Tuning a minibinder's interface with MinC

The starting design was a 66-residue minibinder that laid two helices and their connecting loop across the strands and neighbouring loops of its target, the septum site-determining protein MinC from Bacillota. All structures and binding effects described here were computed, and none is an experimental finding.

Target sequence: MTRETVNNSSSTKPSVDSGFPIELEGLVDDNTILVQRTLRSGQSICHDGNVVVMGDVNPGAEIVAAGNIIVMGALRGVVHAGAQGDNDALVLAFRLRPTQLRIANHITRPPEEEESDPDYPEVARIKNDVVTIETFNAQMK

Starting design: DDELEELLEEFEEEEEEFIEAAIEFAKGGAKSEEAREKFIENFPPWWEVKNRLQALLKARAEEEEQ

Here is the predicted structure of the unmutated complex.
Amino acid sequence: MTRETVNNSSSTKPSVDSGFPIELEGLVDDNTILVQRTLRSGQSICHDGNVVVMGDVNPGAEIVAAGNIIVMGALRGVVHAGAQGDNDALVLAFRLRPTQLRIANHITRPPEEEESDPDYPEVARIKNDVVTIETFNAQMK
Amino acid sequence: DDELEELLEEFEEEEEEFIEAAIEFAKGGAKSEEAREKFIENFPPWWEVKNRLQALLKARAEEEEQ
């Protein structure tokens, strides 16, 4: 499908460059953007703040954020939170199965097979200089 | 129908609340206990309504359009 919506709306918001429509709702608060759709292969987001995606992030898609990344769906692409060196940045996903996950300067790659968890969100963050993945529930600190 | 309209209205309310909670969590990250609690409280209602809505829409699409 061709890149049809970019022509008239080139109004330079914090934007995605990979030729898919920008449907940002403008719920930007403290430099946070909201994306209400799935990111598909070949699409990427680069934002100097936090990114919230209400949808999936498929393999071949990429998110780079200076702050936190929240994906309310299956995160299977490449993500980089804290891209300007923020070691306190986190990545949360309903299903955290990234191709590659980086927080600040720490890279990790998940195991090949999935050790299925219940349907709970998962959070990745740096603890003791190691990227740690935990189930996000009421007892998480 | 009236059921679909009511469910859409319910979903709109729950999703708006949840999105706000998700944005607050993104801003506070691991440091804000309040933002974390709000996100956890708003997740189950949103998830349940979303699933009900998706199921209804899928059932109608299977009969009406294909």
């Amino acid at each position: 499908m061709t890149r049809e919506t970019v022509n008239n709306s080139s109004s330079t918001k914090p934007s995605v460059d990979s030729g898919f429509p920008i449907e940002l709702e403008g719920l930007v608060d403290d430099n946070t953007i909201l994306v209400q759709r799935t990111l598909r292969s070949g699409q990427s987001i680069c934002h100097d703040g936090n990114v919230v995606v209400m949808g999936d992030v498929n393999p071949g898609a990429e998110i780079v954020a200076a702050g936190n990344i929240i994906v309310m769906g299956a995160l299977r692409g490449v993500v980089h939170a804290g891209a300007q060196g923020d070691n306190d940045a986190l990545v949360l996903a309903f299903r955290l199965r990234p191709t590659q996950l980086r927080i600040a300067n720490h890279i990790t790659r998940p195991p090949e097979e999935e050790e299925s968890d219940p349907d709970y969100p998962e959070v990745a963050r740096i603890k003791n200089d190691v990227v740690t993945i935990e189930t996000f529930n009421a007892q998480m600190k | 129908d009236d059921e679909l309209e009511e469910l859409l209205e319910e979903f709109e309310e729950e999703e708006e609340e949840f999105i706000e909670a998700a944005i607050e969590f993104a801003k506070g990250g691991a440091k804000s206990e309040e933002a974390r609690e709000k996100f956890i409280e708003n997740f189950p209602p949103w998830w349940e309504v979303k699933n009900r809505l998706q199921a209804l829409l899928k059932a109608r699409a299977e009969e009406e359009e294909q």

On binder helix 1, F18, I19 and F25 covered a nonpolar target surface made of L34, M54, I70, M72, L90, L92 and F136. On helix 2, F39, I40, F43, W46 and W47 extended the coverage around the target's M72, F94 and F136. The backbone of binder A26 hydrogen-bonded to target N68, while binder K27 formed salt bridges with target D29 and D30, and binder K31 with target D88. Every mutation below was made in the binder, each variant being built on the current lead, the best design up to that point.

Variant 1. E15Y put a tyrosine in place of a helix 1 glutamate that had no lasting contact with the target. The variant's predicted binding underperformed that of the current lead. Y15 hydrogen-bonded to target Q36 and rested against Q36 and M54. These added contacts did not explain the decline.

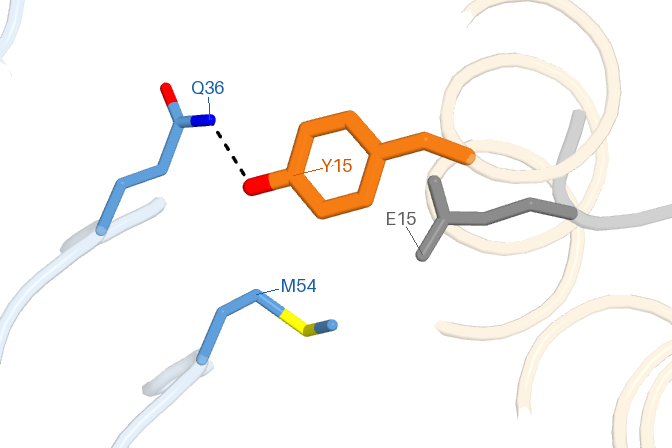
E15Y beside target Q36 and M54, with the old side chain in gray, the new one in orange and target residues in blue. These views use one predicted model apiece and draw its polar contacts as dashes; a bond that most other predictions lack is treated as absent in the text.

Variant 2. F43R replaced a helix 2 phenylalanine that lay against target M72, F94 and P121. Here the mutation sharply lowered predicted binding, and the binder could no longer be placed reliably. Arginine probably gave up the ring's flat packing surface while bringing a charge into a nonpolar patch.

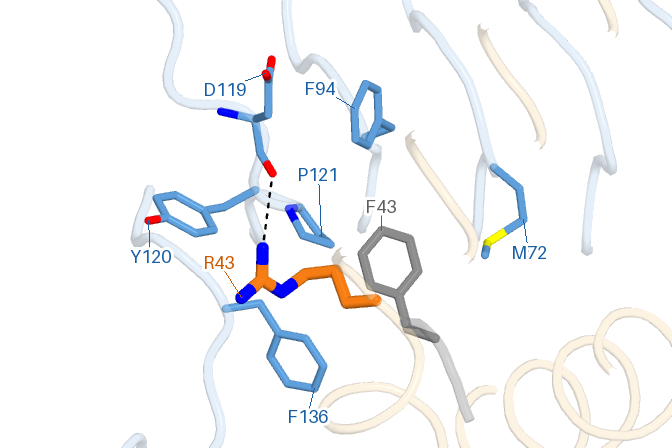
F43R with target M72, F94, D119, Y120, P121 and F136.

Variant 3. I23L moved the branch point of a helix 1 side chain that only grazed target T32 and V52. The variant's modelled affinity seemed about the same as that of the current lead, which was retained. L23 settled against target V28, L34 and V52. The position apparently had room for another aliphatic shape, but little to gain from it.

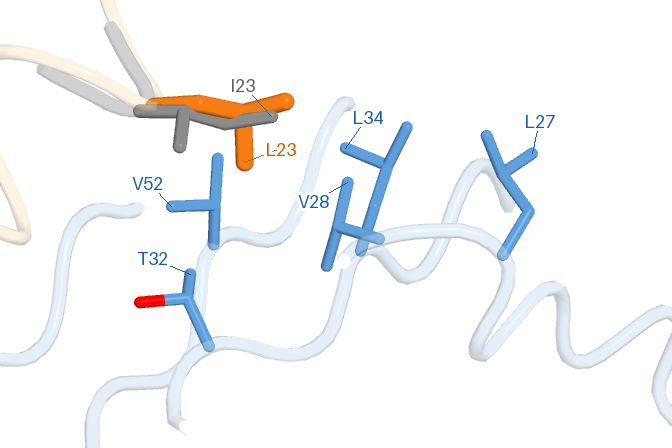
I23L with target L27, V28, T32, L34 and V52.

Variant 4. I19Y introduced an aromatic ring where a helix 1 isoleucine met target L34 and M54. When it was applied, binding was expected to weaken greatly. No dependable bound arrangement emerged. Tyrosine may have been too bulky and rigid for the space, or its hydroxyl poorly suited to the nonpolar neighbours.

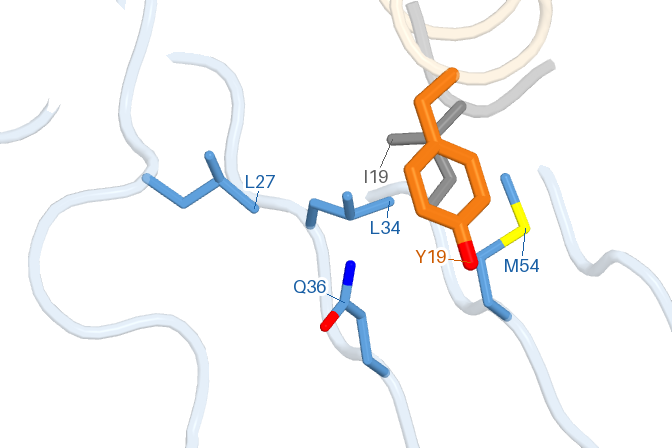
I19Y with target L27, L34, Q36 and M54.

Variant 5. F39D exchanged a helix 2 phenylalanine, seated on target M72, L92 and F136, for aspartate. Against the current lead, the variant lost heavily on predicted affinity, and its position on the target became uncertain. A short carboxylate presumably could not fill the ring's space, and stripping water from a charge is costly among hydrophobic residues.

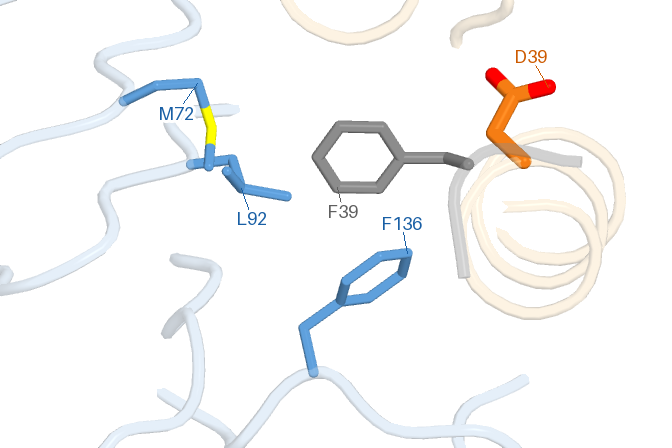
F39D laid onto the earlier design's pose, with target M72, L92 and F136.

Variant 6. A22E+F25Y+A26G+K31A altered helix 1 and the loop. Binder A22 had brushed target V52 and I70, and F25 had covered target I70, L90, L92 and F136. Binder A26 had met target N50 and N68, and K31 had paired with target D88. After these mutations, computed affinity was much lower, with no trustworthy model of the complex. New polar groups on a nonpolar surface, a helix loosened by glycine and a missing salt bridge were all plausible causes, but their effects could not be separated.

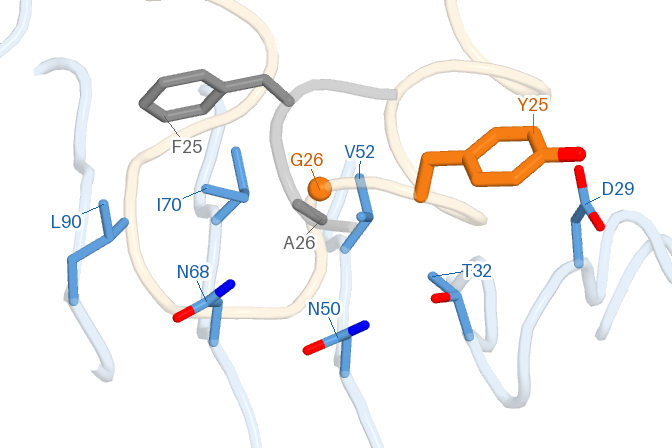
F25Y and A26G laid onto the earlier design's pose, with target residues including N50, N68, I70 and L90.

Variant 7. F25V+K31Y+F39V+W46V turned three aromatic residues into valines and replaced the lysine paired with target D88. Between them, the rings had covered target M54, I70, M72, L90, L92 and F136. The variant's predicted binding fell far short of the current lead's, and no convincing placement was found. The small valines probably left much of this surface unfilled, although no single mutation could be blamed.

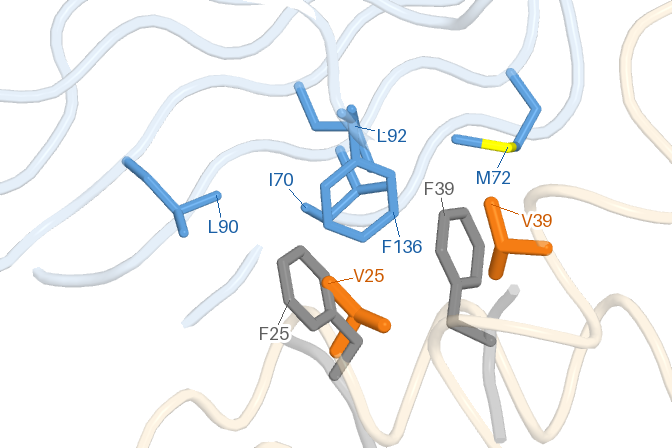
F25V and F39V with target I70, M72, L90, L92 and F136.

Variant 8. F18M+I19M+I23M+G29A put three methionines on helix 1 and an alanine in the loop. Binder F18 had lain on target M54 and M72, and I19 on target L34 and M54. Binder I23 had skimmed target T32 and V52, as G29 had target N68 and L90. Here the mutations kept predicted binding roughly steady, and they were not adopted. M18 retained only target M72, M19 added target Q36, M23 engaged target T32, I33, L34 and V52, and A29 leaned on target L90. Binder K31 stopped packing against target D88. Flexible methionines seemed acceptable on this nonpolar face, though gains and losses may have cancelled.

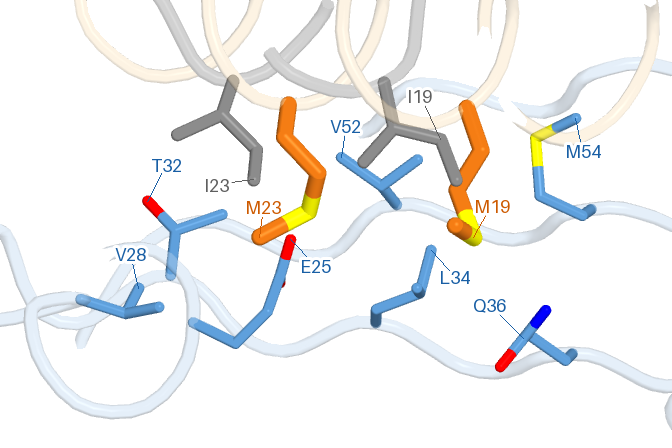
I23M and I19M with target residues including T32, L34, Q36, V52 and M54.

Variant 9. W47L substituted leucine for a helix 2 tryptophan resting on target F94. The variant's modelled affinity appeared higher than that of the current lead, so W47L was carried forward. L47 still met target F94, while binder K31 lost its packing against target D88. The contacts offered no clear explanation, but a compact hydrophobic side chain may have fitted beside F94 more easily than the broad indole.

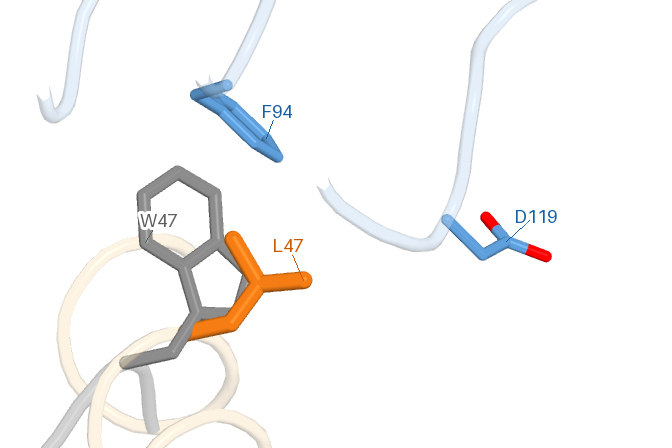
W47L with target F94 and D119.

Variant 10. I19A+R36F+F39L+I40A changed both helices of the new lead. Binder I19 had touched target L34 and M54, and R36 had lain along target F136 and K141, hydrogen-bonding to the backbone of M140. Binder F39 had met target M72, L92 and F136, and I40 target F136, N137 and A138. With these mutations applied, binding was expected to weaken markedly. A19 scarcely reached its former partners, and F36 touched target F136 and M140 without the hydrogen bond. L39 kept only target F136, and A40 lost target N137. Thinner packing at several sites probably contributed.

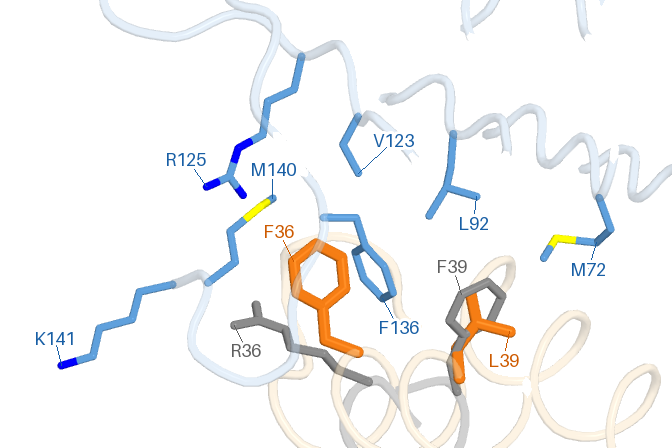
R36F and F39L with target residues including M72, L92, F136, M140 and K141.

Variant 11. E15Y was made in the lead carrying L47, where the glutamate made glancing contact with target M54. Against the current lead, the variant lost on predicted affinity by a wide margin. Y15 again hydrogen-bonded to target Q36 and lay against M54, so the contacts left the loss unexplained. In both backgrounds, an attractive-looking hydrogen bond was a poor guide to the outcome.

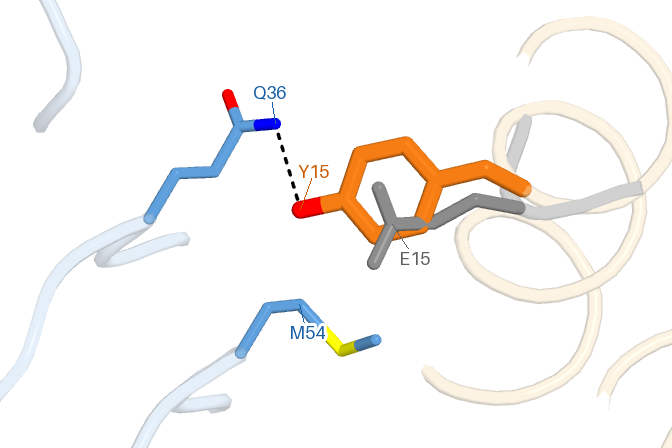
E15Y with target Q36 and M54.

Variant 12. F39I placed a branched aliphatic residue where the ring had spanned target M72, L92 and F136. After this mutation, computed affinity was lower. I39 reached only target F136. Hydrophobic character alone therefore seemed insufficient, and the site probably needed phenylalanine's reach and flat face. That reading also fitted the aspartate variant and the combinations containing valine or leucine here.

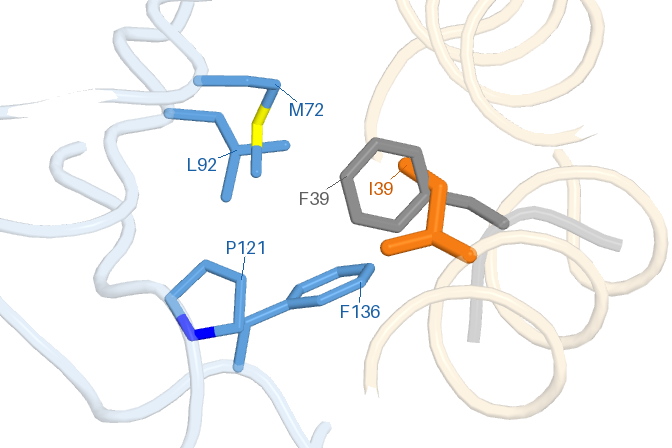
F39I with target M72, L92, P121 and F136.

Variant 13. E15P+A22S+G29R+R36H changed three lightly engaged binder residues: E15 near target M54, A22 near target V52 and I70, and G29 near target N68 and L90. It also replaced the arginine that contacted target F136, M140 and K141. The variant's predicted binding greatly underperformed the current lead's, and its bound arrangement was unresolved. Proline may have disrupted helix 1, or arginine crowded the loop, but neither was tested alone.

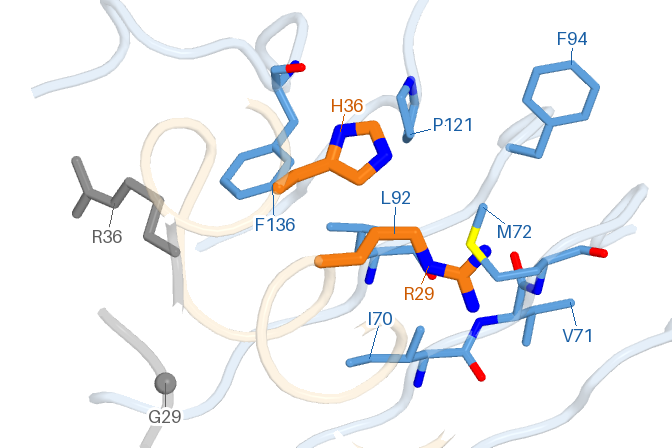
R36H and G29R laid onto the earlier design's pose, with target residues including I70, M72, L92 and F136.

Variant 14. E12R reversed the charge of a helix 1 residue that made no sustained contact with the target. Here the mutation left predicted binding about level, and the current lead stood. R12 also stayed clear of the target, while binder R36 came close to the like-charged target K141. Position 12 was probably too far from the interface for its charge to matter much.

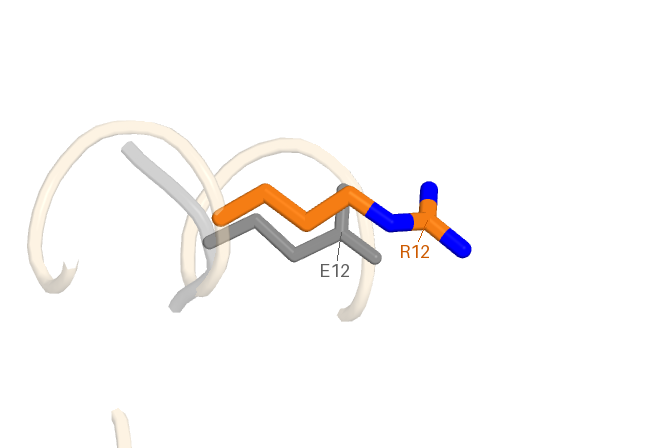
E12R, with no target residue near enough to be drawn.

Variant 15. L8M+F11Y+A30L+N51R involved both helices and the loop. Binder L8, F11 and N51 had lacked stable target contacts, and A30 had just reached target L90 and R125. The variant's modelled affinity seemed higher than that of the current lead, and all four mutations were carried forward. L30 nestled against target L90, R125 and F136. R51 formed salt bridges with target D117 and D119 and hydrogen-bonded to the backbone of P118, while binder L47 gained contact with target D119. M8 and Y11 remained off the interface. Fuller packing at position 30 and a positive charge facing the acidic target loop were the likeliest contributors, though neither was isolated.

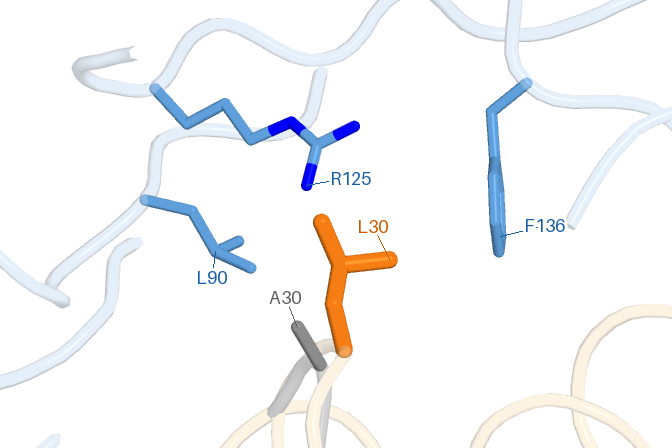
A30L with target L90, R125 and F136.

Variant 16. I19G+I23L+E37R+I40A was built on that new lead. Binder I19 had rested on target L34 and M54, I23 had grazed target T32 and V52, E37 had no regular partner, and I40 had met target F136 and A138. When the mutations were applied, binding was expected to weaken severely. G19 and A40 kept only faint contacts, L23 met target L27 and T32, and R37 brushed target A138. Elsewhere, binder F18 gained target F94 and binder R36 engaged target A138, but L30 lost target F136, F43 lost target M72, and R51 lost its salt bridge to target D117. Trimming the isoleucines at 19 and 40 may have let the helices shift. I23L was a less likely cause, having made little difference alone.

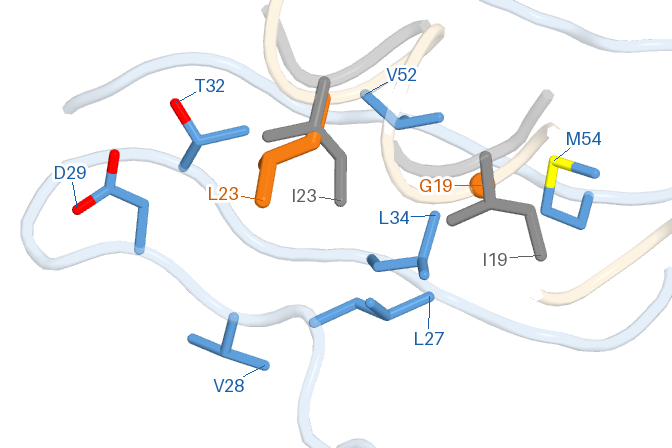
I23L and I19G with target residues including L27, T32, L34, V52 and M54.

The best design overall was variant 15, which differed from the start by L8M+F11Y+A30L+W47L+N51R. It was predicted to bind far better than the starting design, and its interface was modelled with confidence.

Final design: DDELEELMEEYEEEEEEFIEAAIEFAKGGLKSEEAREKFIENFPPWLEVKRRLQALLKARAEEEEQ

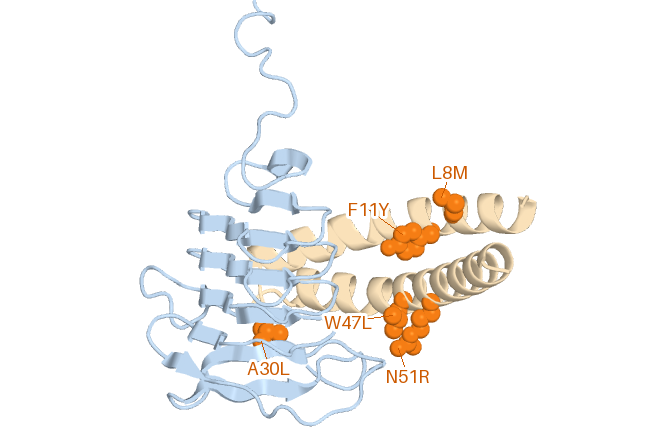
The whole final complex, with the target in pale blue, the binder in pale orange and side chains that differ from the start as orange spheres.

Against MinC, the predictions favored a well-filled hydrophobic interface. Single mutations gave the clearest support to phenylalanine at binder position 39, against target M72, L92 and F136, and at 43, against target M72, F94 and P121. Binder position 19 appeared to suit a medium-sized nonpolar residue facing target L34 and M54, and at 47 leucine was preferred to tryptophan. Binder F18, F25, R36, I40 and W46 completed the packing, although they were changed only in combinations.

Around that core, the favored design had a leucine at binder position 30 reaching target L90, R125 and F136, and an arginine at 51 facing target D117 and D119. It kept the salt bridges from binder K27 and K31 to target D29 and D88, and the backbone hydrogen bond from binder A26 to target N68. The predictions disfavored aspartate or isoleucine at binder position 39, arginine at 43, tyrosine at 15 or 19, and combinations that sharply reduced the size of several core side chains.